# Mutating a minibinder against a THAP4-like beta-barrel

The target is the THAP4-like heme-binding beta-barrel domain-containing protein from unclassified Acidocella.

Target sequence, possibly one domain of the protein: MKTIRNKLIYAVALSLLALPADAQDSSLFGIWRGQAMMPGAGGLDVIISIEQIFRPDGHFSSVTQSNYANGPTAGRLIGKLQEQGTYQADPNQGVLSLHVMKHTGSDKTTQPTDEYDHYHFTSPDRFIMQSLDGGPLIAFVRAQQ

Starting minibinder: LEEYRRRVKRLEEQVEAIELAIEIFKAMGSRKAKIFEPFARVNLGLTKAELERARRELEEAEA

In silico complex, binder last:
Amino acid sequence: MKTIRNKLIYAVALSLLALPADAQDSSLFGIWRGQAMMPGAGGLDVIISIEQIFRPDGHFSSVTQSNYANGPTAGRLIGKLQEQGTYQADPNQGVLSLHVMKHTGSDKTTQPTDEYDHYHFTSPDRFIMQSLDGGPLIAFVRAQQ
Amino acid sequence: LEEYRRRVKRLEEQVEAIELAIEIFKAMGSRKAKIFEPFARVNLGLTKAELERARRELEEAEA
């Protein structure tokens, strides 16, 4: 029969070996800006623009905006969304998990939601991201504050 | 009078552009894109209300 001390030693050792998966691809830390144009019928396009911030403490924030890119509504704002929450990044699978806890925009704040994205660095200052649900590939460039 | 007609035509073109933008957001699978469809629908409603007002003003100017 193993003693309580031996079980405690194993638990402490396993805890020290287990890094929090939700902490940390440190390559993501900082401020990132990305934009994508989405083409439509008749040559009408919309733009999605994102600024997102990944903090070492596992929190993220973002501002997402959409505008009409061309045509008779060119430049007009469609909407703006601010989001905050936590994130986990798995660099081995290239999956970024966002737990969005706050939404601020023209609509009321809704319940927390989860988002899952593929991400892939092309350099230390550039990565490509796409939602697992589809949508555009967005190239992010590291911004400076 | 010609100003009234130009305004109506401009608003009609804007309504069509917003309807096409709504179809872009509807076709996308991502959560973020789906969030913008309601915003575009608010744009559409406001622009249609302007168009209805512009059409009424044109009818009054033509009488």

All structures and changes in binding described here come from prediction, not from measurement.

## The binder's loop and the target's Tyr68 region

What does S30T do in the loop between the binder's helices? It is predicted to stabilize the complex. Ser30 only grazes the target's Ser131, Asp133 and Gly134, whereas Thr30 rests against Asp133 and Gly134, probably helped by its extra methyl group. Next door, the backbone of binder Arg31 gains a hydrogen bond to target Asp133, although binder Lys32 loses its salt bridge to target Glu115. This mutant becomes the best design so far.

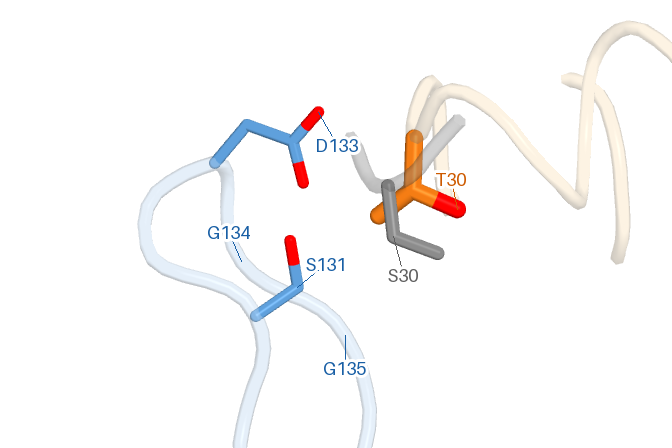
S30T beside target Ser131, Asp133, Gly134 and Gly135, with the old side chain gray, the new one orange and the target's residues blue. Here and below, any dashes link polar atoms that lie close in one sampled model; the description keeps to bonds found in a majority of the models.

How does R10Q/N43E compare? Predicted affinity falls sharply. Binder position 10, on helix 1, has no lasting contact as either residue. On helix 2, Glu43 keeps the hydrogen bond that Asn43 makes to target Tyr68 and adds a salt bridge to target Arg76. However, binder Gln14, Ile18 and Phe36 lose their packing against target Pro72, Tyr68 and Leu81, respectively. A new charge pair evidently does not guarantee a gain, and both mutations are dropped.

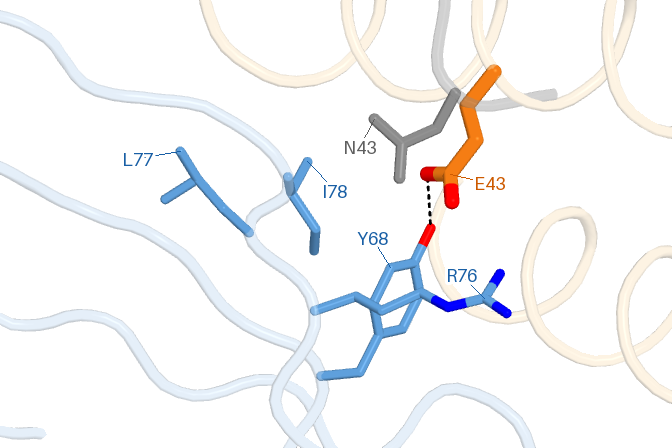
N43E with target Tyr68, Arg76, Leu77 and Ile78.

What happens with E13Y/A40S? The mutant is far less likely to bind, by the model. In the best design so far, Glu13 on helix 1 lies against target Pro72, and Ala40 on helix 2 just brushes target Tyr68 and Ile78. With a bulky ring at one site and a hydroxyl at the other, no reliable bound arrangement emerges. Either mutation could be responsible, and neither is kept.

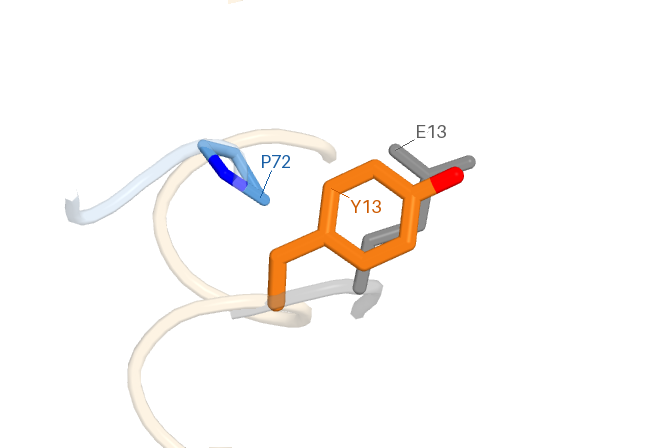
E13Y next to target Pro72.

What does N43E do by itself? It is predicted to be very damaging and is discarded. Glu43 hydrogen-bonds to target Tyr68 as Asn43 does, but forms no salt bridge this time. Binder Gln14, Ile18 and Phe36 lose the same packing as in R10Q/N43E, so R10Q is not needed for that disruption. In this sequence, the longer, charged side chain seems to disturb how the helices sit.

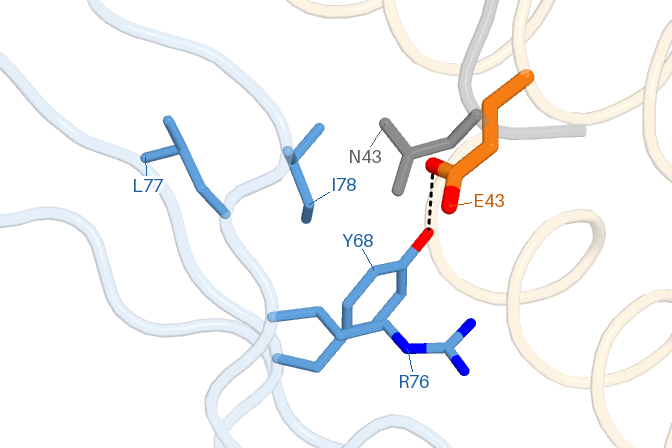
N43E among target Tyr68, Arg76, Leu77 and Ile78.

How does I18L fare on helix 1? It is predicted to destabilize the complex severely. Binder Ile18 fits against target Tyr68 and Thr73, while the leucine mutant cannot be placed on the target with confidence. The two side chains are equally large and similarly hydrophobic, which suggests that the position of the branch matters here. Ile18 stays.

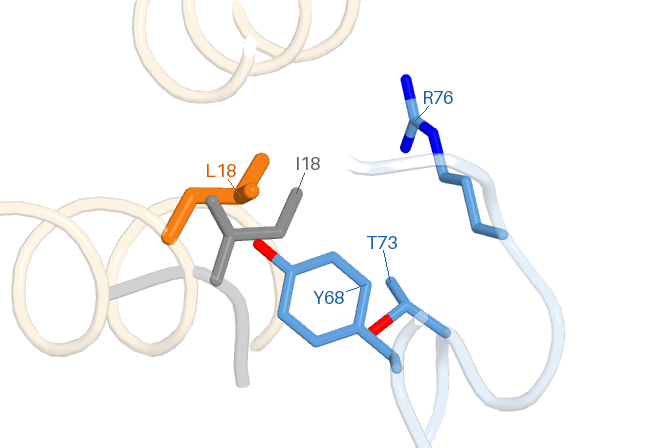
I18L facing target Tyr68, Thr73 and Arg76.

## Side chains over the target's strands

What is the effect of I35A? Predicted affinity falls. Ile35, on binder helix 2, leans on Leu81 in a target strand, and alanine hardly reaches that residue. Shortening the side chain probably leaves a hydrophobic patch uncovered, so the best design so far keeps its isoleucine.

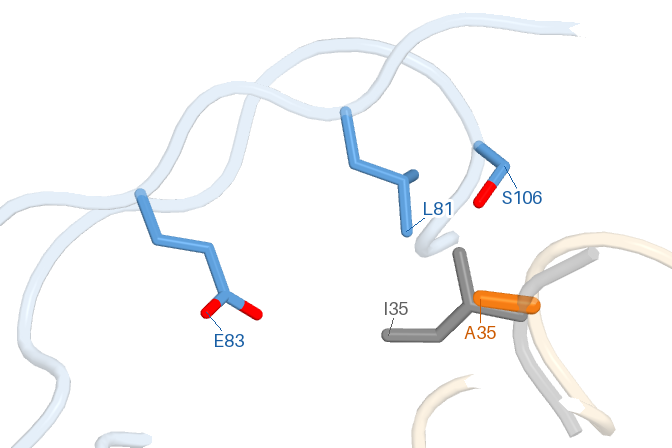
I35A near target Leu81, Glu83 and Ser106.

And F39I, a turn further along helix 2? This mutant is much less likely to bind, by the model, and is set aside. Binder Phe39 lies across target Ile78, Gly79 and Gly105, but with isoleucine the position of the binder becomes uncertain. Glycines leave an open surface that a flat ring can cover, and a shorter, branched side chain may be unable to do the same.

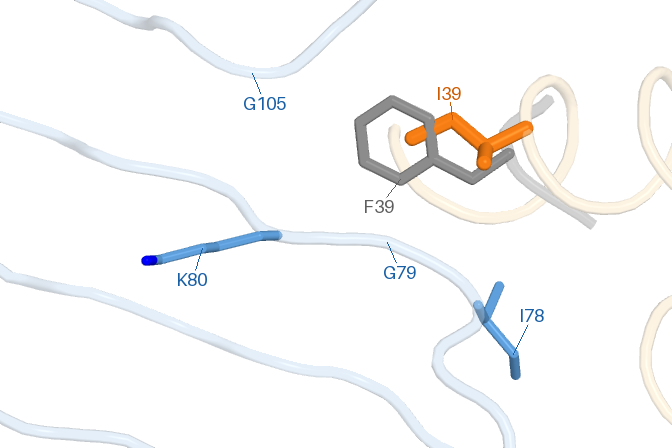
F39I over target Ile78, Gly79, Lys80 and Gly105.

What comes of F25L/F36Q? The pair is predicted to be highly damaging. Phe25 on helix 1 meets target Val46 and Ile78, while Phe36 on helix 2 spans target Thr64, Gln65, Ser66, Gly79 and Leu81. The mutant yields no trustworthy complex. Exchanging the rings for a smaller hydrophobe and a polar amide plausibly hollows out the interface, though the two effects cannot be separated. Both phenylalanines remain.

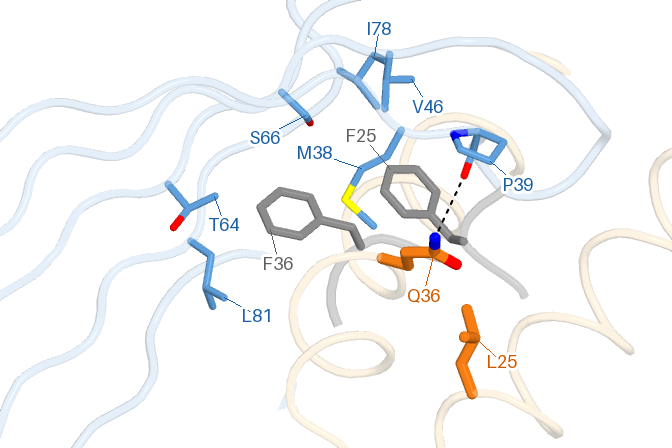
F25L/F36Q with target Met38, Pro39, Val46, Thr64, Ser66, Ile78 and Leu81.

## The charged rim and the aromatic core

How does Q14E/P38E affect the complex? It is predicted to be advantageous. On helix 1, Gln14 touches target Pro72 and Thr73; Glu14 keeps Thr73 and forms a salt bridge with target Arg76. On helix 2, Pro38 has no stable partner, whereas Glu38 pairs with target Lys108. Binder Lys32 also gains a hydrogen bond to target Thr64, while binder Ile18 loses touch with target Tyr68.

Both glutamates complement positive charges, and removing a proline may also steady the helix, but neither mutation is tested alone. S30T/Q14E/P38E is now the best design so far.

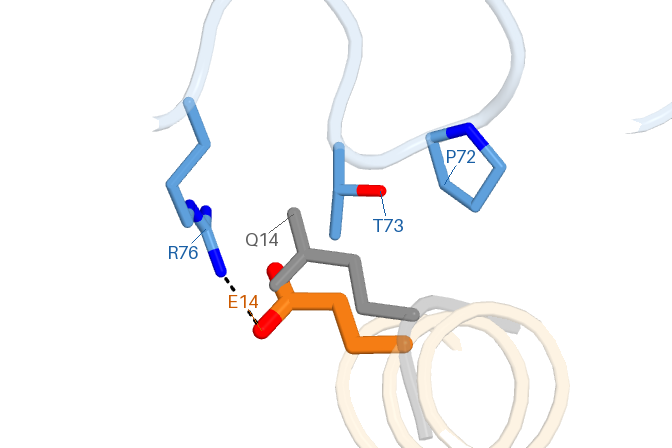
Q14E beside target Pro72, Thr73 and Arg76.

What does F39L do to this design? It is predicted to destabilize the complex. Binder Phe39 now covers target Ile78, Gly79, Lys80, Gly105 and Ser106, whereas leucine only skims Lys80. Helix 1 both gains and loses contacts, with no apparent compensation. As with isoleucine, hydrophobicity alone seems a poor substitute for the broad ring, and Phe39 is retained.

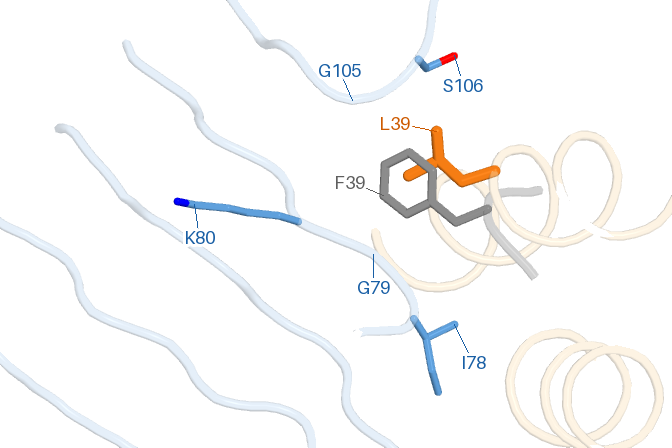
F39L against target Ile78, Gly79, Lys80, Gly105 and Ser106.

How does E14Y/A21H fare on helix 1? Predicted affinity drops steeply. Tyr14 lies against target Pro72, Thr73 and Arg76 but cannot make the salt bridge of Glu14. Where Ala21 touches only target Tyr68, His21 also reaches target Leu44 and Val46 and hydrogen-bonds to the backbone of target Asp45. Farther off, binder Glu38 loses its salt bridge to target Lys108. The lost charge pairs, or crowding by the larger residues, may outweigh the added contacts. Neither mutation is carried forward.

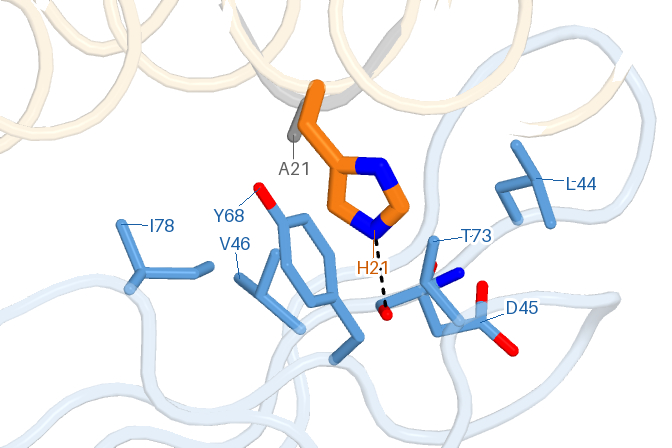
A21H among target Leu44, Asp45, Val46, Tyr68, Thr73 and Ile78.

What follows from K48E, a charge reversal on helix 2? It is predicted to be tolerated, with essentially no change. Neither lysine nor glutamate at binder position 48 has a persistent contact with the target, which probably explains the indifference. The best design so far keeps Lys48.

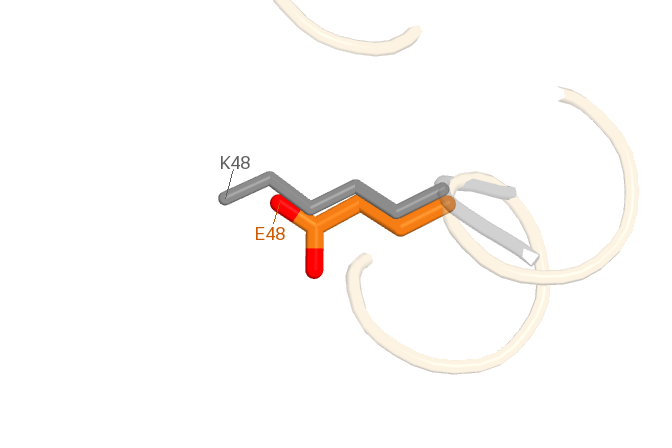
K48E, with no target residue near enough to be drawn.

What about F36M? The mutant is far less likely to bind, by the model. Binder Phe36 sits on the strand surface running from target Thr64 to Ser66 and across to Gly79 and Leu81. With methionine, no convincing bound structure is found. This single mutation shows that position 36 is sensitive in its own right. Since the glutamine-containing mutant also fares badly, a rigid, flat side chain appears to matter, and Phe36 stays.

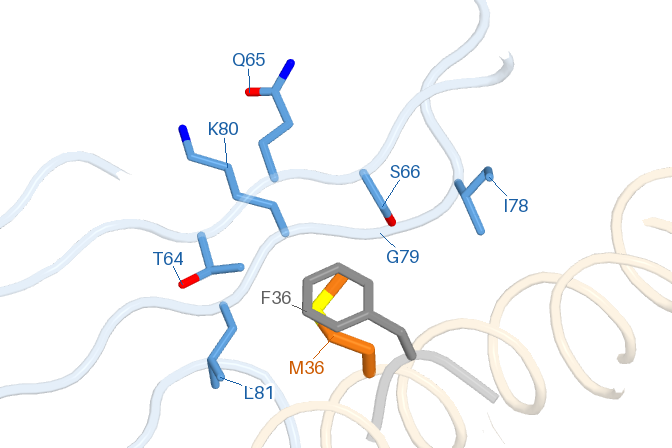
F36M over target Thr64, Gln65, Ser66, Ile78, Gly79, Lys80 and Leu81.

How does F25I/F39M compare? It is predicted to destabilize the complex greatly and is dropped. Binder Ile25 retains target Ile78 but loses the Val46 contact of Phe25. Binder Met39 keeps target Gly79 and Gly105 and picks up Leu81, yet gives up Ile78, Lys80 and Ser106. The backbone hydrogen bond from binder Arg31 to target Asp133 also disappears. Thinner packing is a plausible cause, though each mutation's share is unknown.

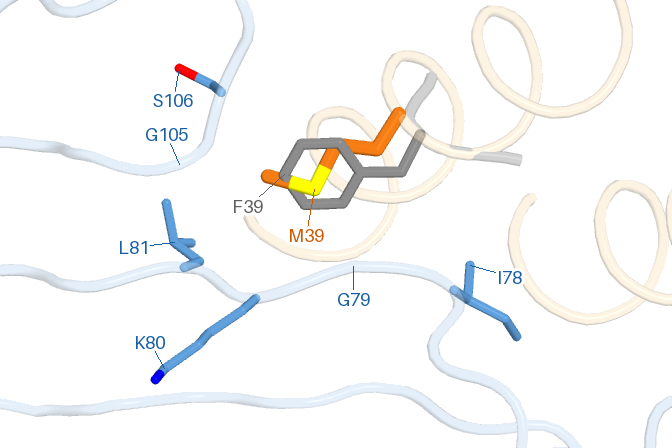
F39M with target Ile78, Gly79, Lys80, Leu81, Gly105 and Ser106.

## Helix 1 and the connecting loop

What is the result of L20F? Predicted affinity holds about steady. Binder Leu20 contacts target Ala41 and Leu44, while Phe20 keeps Ala41 and exchanges Leu44 for Gly42 and Asp45. This spot seems to have room for either hydrophobe, with the ring trading one patch of surface for another. Leu20 remains in the best design so far.

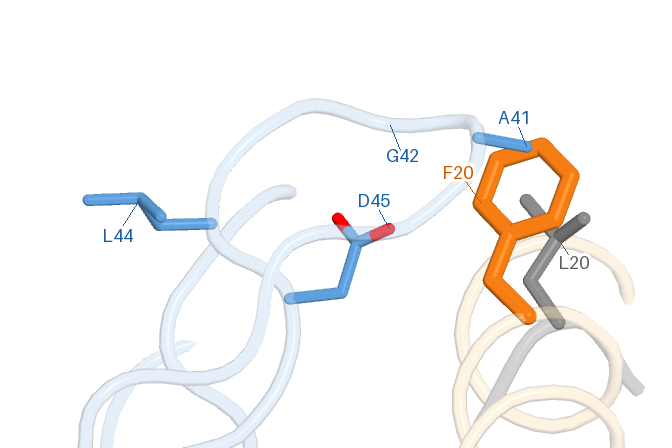
L20F near target Ala41, Gly42, Leu44 and Asp45.

What happens with A21F/T30A? It is predicted to be severely damaging, and the model finds no dependable placement for the binder. Ala21 normally sits close against target Tyr68, and Thr30 against target Asp133 and Gly134. A ring may not fit at position 21, in line with the histidine-containing mutant, while alanine may give up the loop packing. Neither explanation is isolated, and both mutations are discarded.

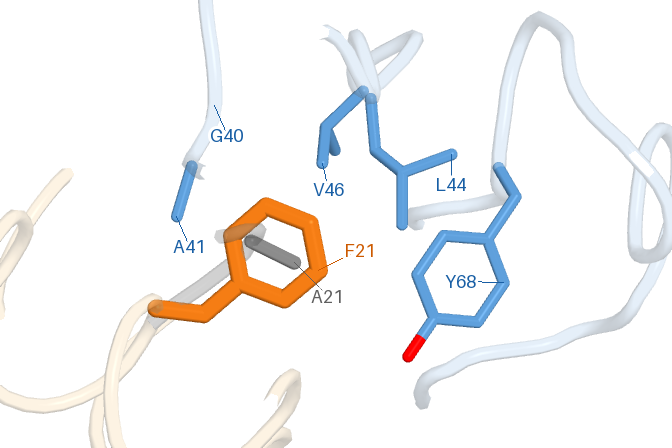
A21F among target Gly40, Ala41, Leu44, Val46 and Tyr68.

## Helix 2 and its polar partners

How does I35Y fare? It is predicted to be tolerated, without a clear gain. Binder Tyr35 preserves the contact of Ile35 with target Leu81, extends to target His103 and Ser106, and hydrogen-bonds to His103. Taken with the alanine result, this suggests that covering Leu81 is what counts and that further reach adds little. Ile35 is kept.

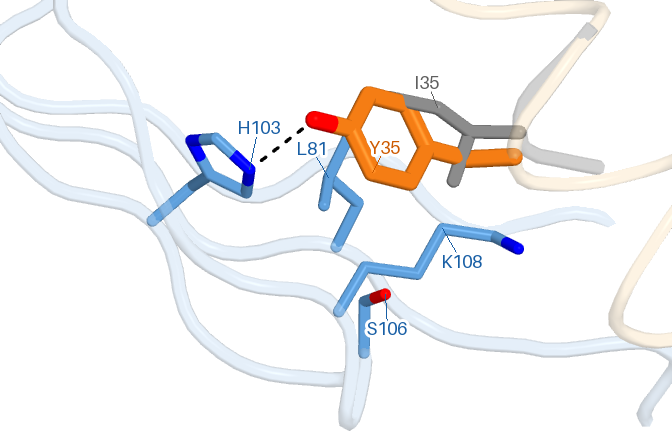
I35Y beside target Leu81, His103, Ser106 and Lys108.

What does R31Y change? The mutant is about as likely to bind as before, by the model. Binder Arg31 forms salt bridges with target Glu83 and Glu115, touches Thr113 and makes a backbone hydrogen bond to Asp133. Of these, Tyr31 keeps only Thr113, and it adds a hydrogen bond to target His103. Meanwhile, binder Lys32 leaves target Thr64 to pair with Glu83, which may offset the loss. Arg31 stays.

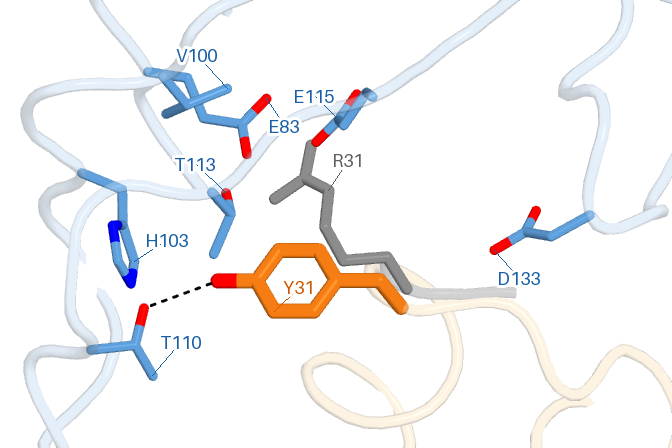
R31Y with target Glu83, Val100, His103, Thr110, Thr113, Glu115 and Asp133.

What does N43E do in the design carrying S30T/Q14E/P38E? Predicted affinity rises, and the mutation is kept. In this background, binder Asn43 has no lasting contact with the target. Glu43 lies against target Tyr68, hydrogen-bonds to it and forms a salt bridge with target Arg76, although binder Arg31 loses its backbone hydrogen bond to target Asp133.

The same mutation is predicted to be very damaging before Q14E/P38E is present. That pair may reposition the binder so that glutamate fills a vacancy without disturbing other packing. The salt bridge alone cannot explain the reversal, because it also forms in R10Q/N43E.

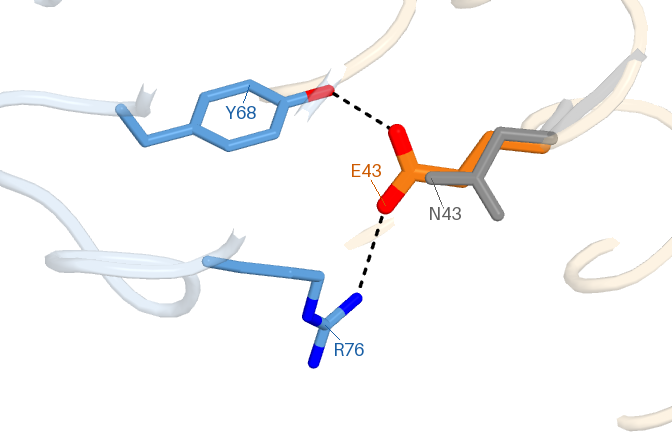
N43E facing target Tyr68 and Arg76.

## What this target wants from a binder

The best design overall carries Q14E/S30T/P38E/N43E. It is far more likely to bind than the starting design, by the model, and its interface is predicted with confidence.

Final sequence: LEEYRRRVKRLEEEVEAIELAIEIFKAMGTRKAKIFEEFARVELGLTKAELERARRELEEAEA

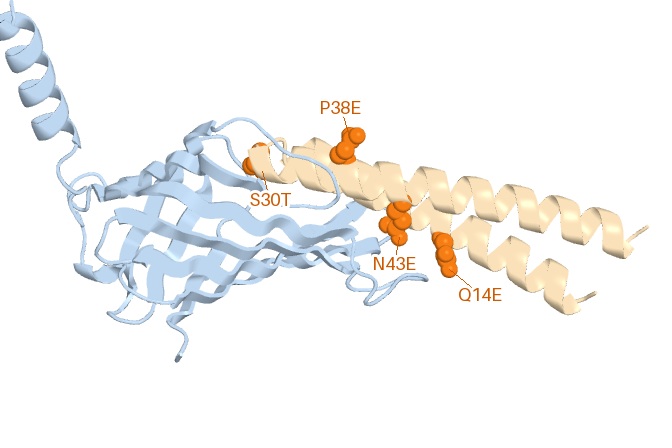
The whole final complex, with the target pale blue, the binder pale orange and the side chains that differ from the start as orange spheres.

The predictions favor flat aromatic side chains on the target's strands: binder Phe36 over the Thr64 to Ser66 stretch, and Phe39 over Ile78 to Lys80 and the neighboring loop. Binder Phe25 probably plays a similar role against target Val46 and Ile78, though it is only changed in pairs. Around this core, the predictions favor a binder with isoleucine at 18, threonine at 30, and a side chain at 35 large enough to cover target Leu81. A small residue at 21 looks safest, again on evidence from double mutants.

At the rim, the predictions favor binder Glu14 and Glu43 facing target Arg76, together with Glu38 beside target Lys108, a contact that is packing rather than a salt bridge in the final complex. Glu43 is favored only once the other two glutamates are present. Binder positions 20, 31 and 48 accept the alternatives tried.

The changes to avoid are replacing the core rings with aliphatic or polar side chains, shrinking position 35, and treating leucine as equivalent to isoleucine at 18. Extra contacts do not by themselves raise predicted affinity, so each mutation needs to be judged in the sequence that will carry it.